Nanobody design against a Salarchaeum blue copper domain protein

The starting design is a 119-residue nanobody, modelled against a blue (type 1) copper domain-containing protein from Salarchaeum. All structures and outcomes here are computational predictions, and real binding may differ.

Target sequence: MDRRQFLRTAGVGSVAALAGCAGGTNVTVTSLPPETVLVKVAPDGGYKFSPDTLTIEAGTTVIWKWFDGGHNVVPDGIPAESDWKGHEEWEGPGFEHQHTFTVPGDYHYICVPHENLGMVGDITVVEE

Starting nanobody: QVQLVESGGGLVQAGGSLRLSCAASGYTFSIYAMGWYRQAPGKERELVAGIDVGDGRAYYADSVKGRFTISRDNAKNTVYLQMNSLKPEDTAVYYCAAFTTGNSRHPYWGQGTQVTVSS

A model of the two together, with the target as the first chain:
């Protein structure tokens, strides 16, 4: 029988693995709070996003936080149904941009002034 | 629809100075930033200096901090790059770029102006 339940993805079991079973037959209820992922823009002054590659579930919010100046986050190859516009103005340390990704697919984005130095990022959004 | 005209390049001895100018015309009200890029033979084009049109905040590559100053004429869509203490490593074609709202992936480019720094 190949009835597979792909709802049991990782990420929930870490705390449950630490907590011993306390009642014999109890089952820990898994809940999926909104996921938030941080991407650093130019950490240590480098021309990079960190991490520059992500795989996230639909419904995940990504926060870009700037650590150095002269950078932007511009979509360059995203699913047609996505409404993500990025942040085209150049910003400096302390600025944040965020987006909640709901459309599955592959997202490529760049820092326009530094694209040719490799300052690019990729996000894969998968269905839950 | 944005046209950029650079001037001020040339040949200069090491330690010398040059001032580049870039005048923007055409559809200029959507420009949010302007910058100077340079490209040396066999290298990728790199951002040297940029300026936010709205608040005038300037950004510099580490290789030029303290030597180059970008500025903007408040009455014109013109940016300047004052280049002091020039080194042979600054030899490149310098390009002006303008970034417009809604189309930042495709900045407008000038034709470039050659800067040559001899030792």

Numbering runs sequentially along each chain, without an antibody scheme. The nanobody sits around the target's Trp90, which it contacts with Ala33 of CDR1, Tyr59 of CDR2 and Phe99 of CDR3. Its Tyr32, Gly102 and Ser104 hydrogen-bond to the target's Glu88. Further out, its Arg105 forms a salt bridge with the target's Asp76, and the backbone of framework Arg45 bonds to the target's Asn116. Each design below is made from the running best and compared with it.

Design 1. Two mutations come together: tyrosine 59 to leucine and serine 104 to phenylalanine. Tyr59 lies against the target's Gly69, Gly70 and Trp90, while Ser104 hydrogen-bonds to Glu88. Predicted binding is weaker, and no reliable pose emerges. Losing a flat ring or a hydrogen-bonding hydroxyl could each be responsible, and the pair cannot be separated.

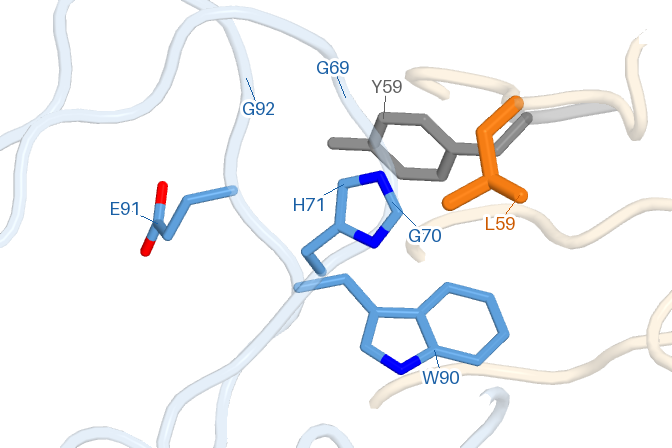
Tyrosine 59 to leucine near the target's Gly69, Gly70 and Trp90, with the old side chain gray, the new one orange and target residues blue. The close-ups each come from a single predicted structure, whose polar contacts are dashed; only those that persist from model to model count as bonds in the text.

Design 2. Serine 104 to aspartate changes only the CDR3 partner of the target's Glu88. The predicted effect is negative, with the nanobody's placement uncertain. Aspartate cannot normally donate a hydrogen bond as serine does, and its charge probably repels the glutamate.

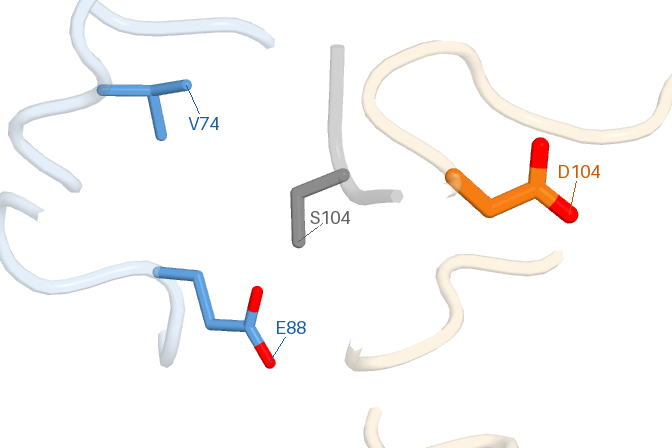
Serine 104 to aspartate, overlaid on the earlier pose, with the target's Val74 and Glu88.

Design 3. Alanine 33 to proline alters the small CDR1 residue touching the target's Trp90. The result is weaker predicted binding and no dependable pose. Proline restricts the backbone and adds a ring, which may fit poorly so close to the tryptophan.

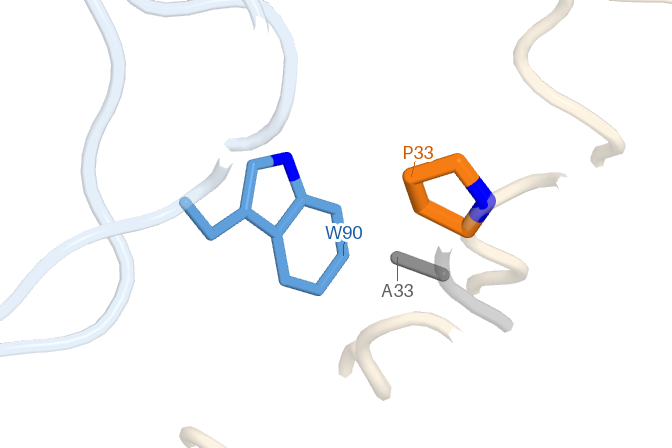
Alanine 33 to proline beside the target's Trp90.

Design 4. Tyrosine 59 to tryptophan enlarges the CDR2 ring that rests on the target's Gly69, Gly70 and Trp90. Predicted binding is stronger, and this becomes the running best. Trp59 keeps those contacts and extends to the target's Glu91 and Gly92. Glycines leave the backbone exposed, so a broad, flat ring probably covers this surface more fully.

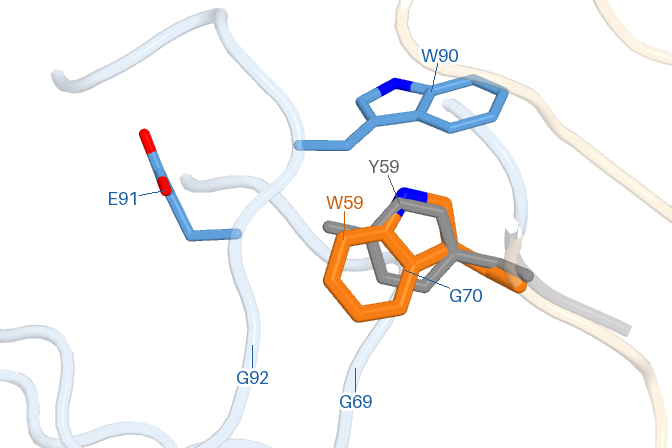
Tyrosine 59 to tryptophan among the target's Gly69, Gly70, Trp90, Glu91 and Gly92.

Design 5. Arginine 105 to isoleucine replaces a CDR3 residue that, in the running best, lies along the target's Val74, Asp76 and Ile110 and forms salt bridges with Asp76 and Glu115. Here the predicted effect is negative. Ile105 touches only Val74 and Asp76, and the nanobody's Gly102 and Ser104 lose their bonds to Glu88. Its Tyr37 and Phe99 gain contact with the target's Pro113, and its His106 bonds to Glu115, but in this setting the gains apparently fall short of the losses.

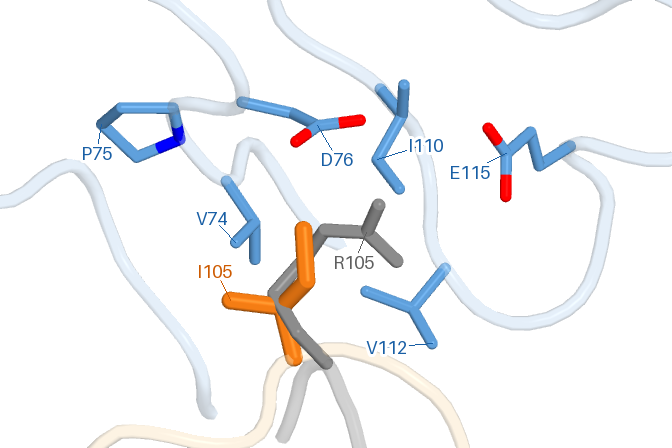
Arginine 105 to isoleucine near the target's Val74, Asp76, Ile110 and Glu115.

Design 6. Phenylalanine 29 to serine changes a CDR1 residue with no consistent target contact. Predicted binding comes out weaker, without a settled pose. Interface contacts do not explain this, though a phenylalanine here often anchors CDR1 in the nanobody's core.

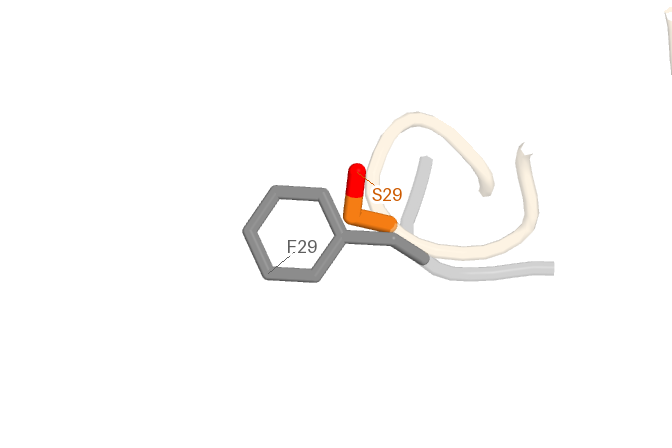
Phenylalanine 29 to serine, with no target residue near enough to draw.

Design 7. Alanine 33 to methionine puts a long, flexible side chain where a methyl group meets the target's Trp90. The predicted effect is strongly negative, and the pose is unreliable. Together with the proline result, this suggests there is little room for anything larger than alanine.

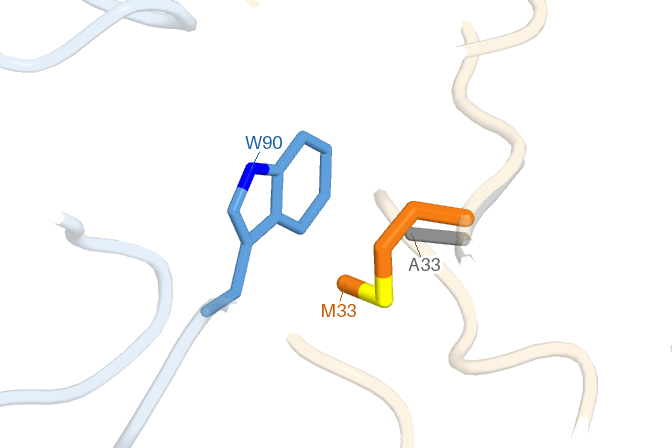
Alanine 33 to methionine next to the target's Trp90.

Design 8. Glycine 50 to alanine is paired with serine 104 to threonine. Gly50, in CDR2, only grazes the target's Trp90, and Ser104 bonds to Glu88. Predicted binding is much weaker, with no clear placement on the target. Each mutation adds just a methyl group, so crowding is plausible, but it could arise at either site.

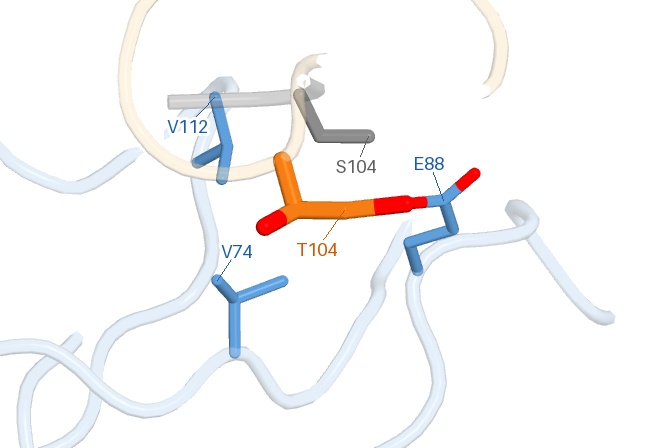
Serine 104 to threonine with the target's Val74, Glu88 and Val112.

Design 9. Arginine 57 to lysine keeps the charge of a CDR2 residue that forms a salt bridge with the target's Glu91. The predicted effect is large and negative, and no trustworthy pose is found. Lysine is shorter and lacks arginine's forked hydrogen-bonding tip, so it may fail to hold a bridge that this version of CDR2 relies on.

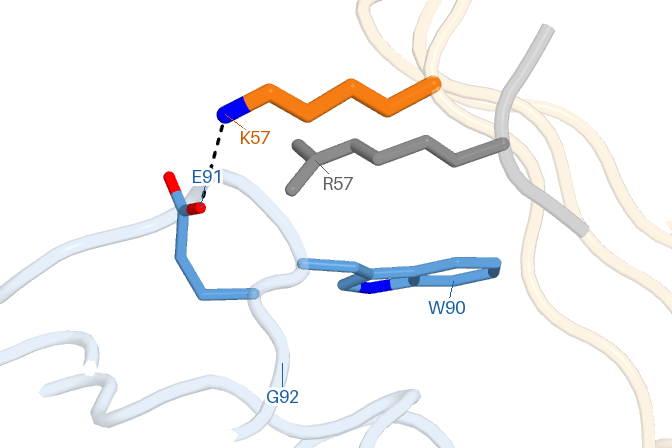
Arginine 57 to lysine near the target's Trp90, Glu91 and Gly92.

Design 10. Threonine 100 to asparagine alters a CDR3 residue that just brushes the target's Glu88. Much weaker binding is predicted, and the pose is in doubt. So slight a contact cannot account for this; the branched threonine may help shape the loop.

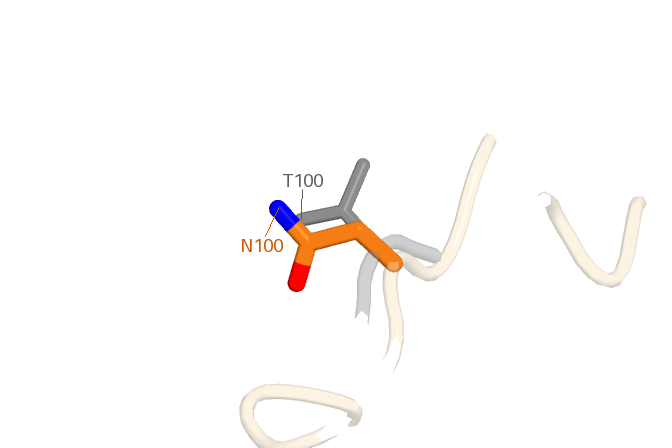
Threonine 100 to asparagine, overlaid on the earlier pose, with no target residue within drawing range.

Design 11. Aspartate 52 to asparagine is combined with arginine 57 to lysine, both in CDR2. Asp52 has no stable target contact, while Arg57 pairs with the target's Glu91. Predicted binding is much stronger, making this the running best. Asn52 hydrogen-bonds to the backbone of the target's Trp90, and Lys57 makes no lasting contact. The nanobody's Tyr37 and Phe99 now reach Pro113, although its Tyr32 and Ser104 give up their bonds to Glu88 and its Asp55 comes close to the like-charged Glu89. Since Lys57 alone is unfavorable on the same background, Asn52 makes the difference, probably by trading a negative charge for a hydrogen-bond donor beside an acidic loop. Asn52 with Arg57 is untested.

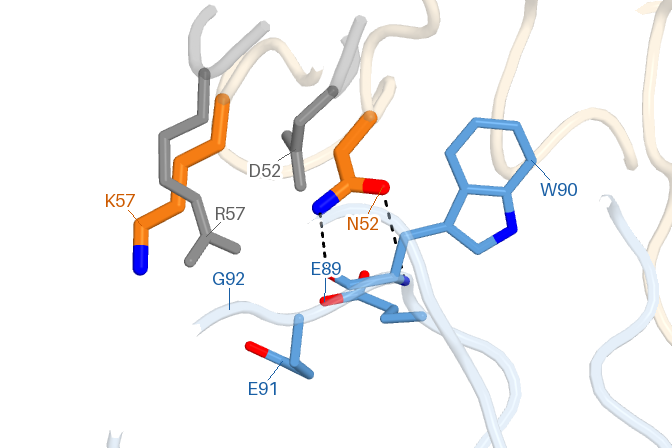
Arginine 57 to lysine and aspartate 52 to asparagine along the target's Glu89, Trp90, Glu91 and Gly92.

Design 12. Arginine 105 to isoleucine returns on the new background, where Arg105 touches the target's Asp76 and forms salt bridges with it and Glu115. The predicted effect is positive, and Ile105 joins the running best. It nestles against the target's Val74, Asp76 and Ile110, while the nanobody's Thr101 gains a hydrogen bond to Glu88 and its His106 one to Glu115. Unlike in design 5, the isoleucine reaches Ile110 and the mutation costs no bond to Glu88. The CDR2 mutations may have shifted the nanobody enough for nonpolar packing to outweigh the salt bridges.

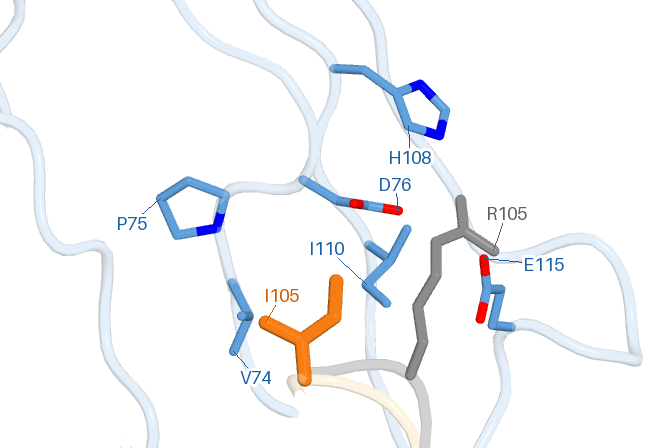
Arginine 105 to isoleucine among the target's Val74, Asp76, Ile110 and Glu115.

Design 13. Tyrosine 32 to serine removes a CDR1 ring that now hydrogen-bonds to the target's Asn72 and leans on Glu88 and Trp90. Predicted binding becomes much weaker. Ser32 holds no regular contact, and the nanobody's Glu44, Phe99 and Thr101 lose interactions too, although Gly102 gains a bond to Glu88. Serine keeps a hydroxyl but is probably too short to deliver it or to fill the space.

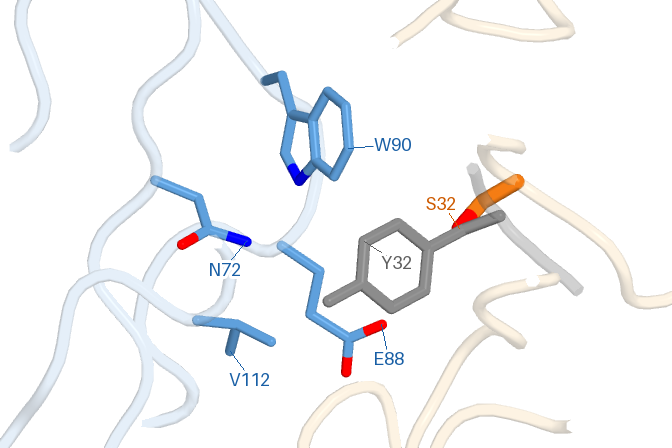
Tyrosine 32 to serine with the target's Asn72, Glu88, Trp90 and Val112.

Design 14. Isoleucine 105 to methionine changes the residue seated on the target's Val74, Asp76 and Ile110. The predicted effect is negative. Met105 makes no persistent contact, though the nanobody's Gly102 again bonds to Glu88. Being nonpolar seems insufficient: the compact, branched isoleucine likely stays on this patch better than a flexible chain.

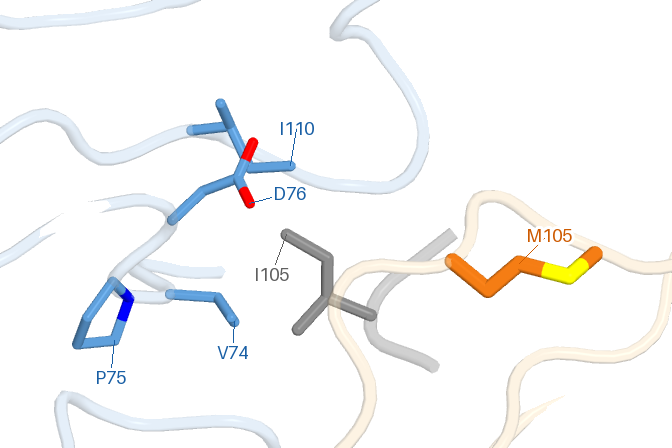
Isoleucine 105 to methionine near the target's Val74, Pro75, Asp76 and Ile110.

Design 15. Glycine 50 to phenylalanine adds a ring at a position in marginal contact with the target's Trp90. Predicted binding is far weaker. Phe50 does pack against Trp90, and the nanobody's Gly102 and Ser104 gain contacts. However, its Ala33 leaves Trp90, Tyr32 loses the bond to Asn72, and Glu44 parts from Leu117. The ring probably wedges the partners out of their fit, consistent with possible crowding by alanine in design 8.

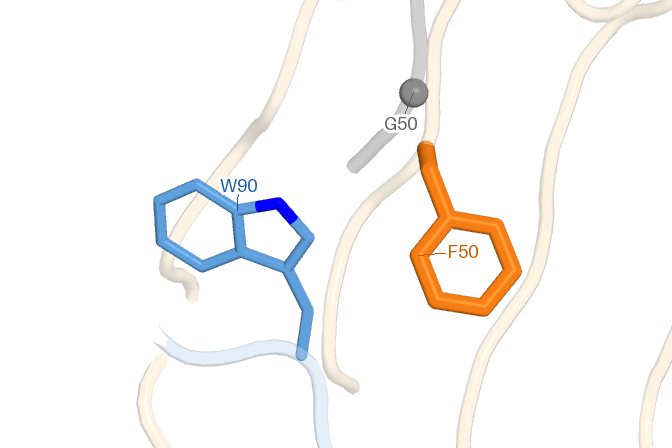
Glycine 50 to phenylalanine beside the target's Trp90.

Design 16. Aspartate 55 to glutamate accompanies isoleucine 105 to tyrosine. Asp55 of CDR2 sits near the target's negatively charged Glu89, and Ile105 rests on Val74, Asp76 and Ile110. The predicted effect is strongly negative. Glu55 has no consistent contact, and Tyr105 keeps Asp76 and Ile110 but misses Val74. The nanobody's Trp59 moves off Trp90, Glu91 and Gly92, gaining a bond to the Gly69 backbone and contact with His114. That displacement may explain the result, but either mutation could cause it.

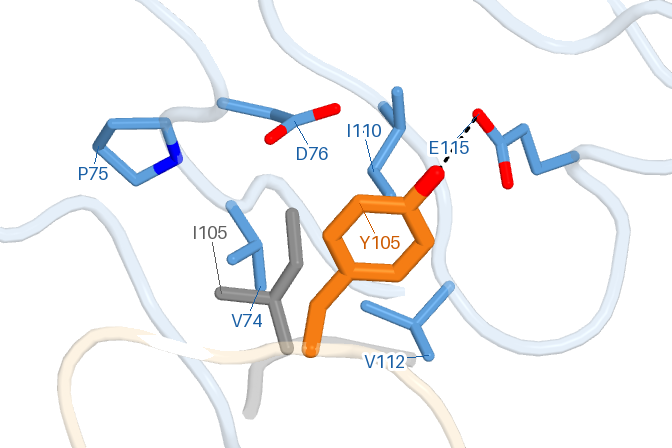
Isoleucine 105 to tyrosine with the target's Val74, Asp76, Ile110 and Glu115.

Design 12 is the best overall, carrying Asn52, Lys57, Trp59 and Ile105. Its predicted binding is much stronger than that of the starting design, and its interface is modelled with confidence.

Final nanobody: QVQLVESGGGLVQAGGSLRLSCAASGYTFSIYAMGWYRQAPGKERELVAGINVGDGKAWYADSVKGRFTISRDNAKNTVYLQMNSLKPEDTAVYYCAAFTTGNSIHPYWGQGTQVTVSS

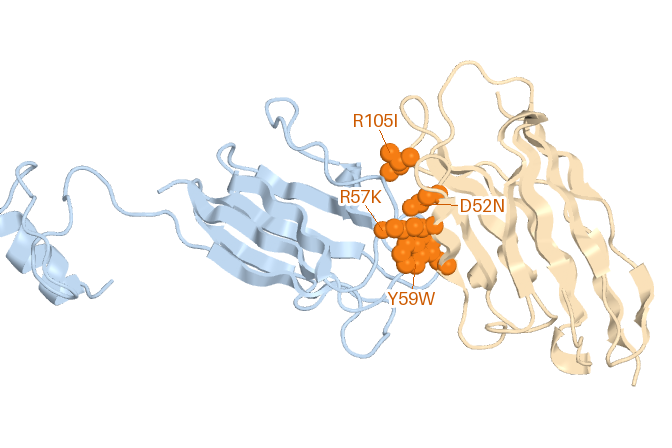
The whole final complex, with the target pale blue, the nanobody pale orange and the side chains that differ from the start as orange spheres.

The predictions favor a binder that surrounds the target's Trp90 with aromatic rings: tyrosine at 32, which also bonds to Asn72, phenylalanine at 99, and tryptophan at 59, spreading onto the neighboring glycines. Binder positions 33 and 50 do best when small. Along the target's acidic stretch from Glu88 to Glu91, the favored design uses neutral hydrogen-bonding residues, Asn52 and Thr101. With Asn52 and Lys57 in place, a compact, branched isoleucine at 105 suits the target's Val74 and Ile110. The binder's Tyr37, Glu44, Arg45, Leu47 and His106 complete the interface along the target's Pro113 to Leu117, though none is tested by mutation.

The predictions argue against bulk at 33 or 50, a short side chain at 32, negative charge at 104, and lysine at 57 while Asp52 remains. Phe29 and Thr100 are best kept despite their minimal target contact. The binder's Asp55 still lies near the target's Glu89, and whether a neutral residue would be favored there remains open.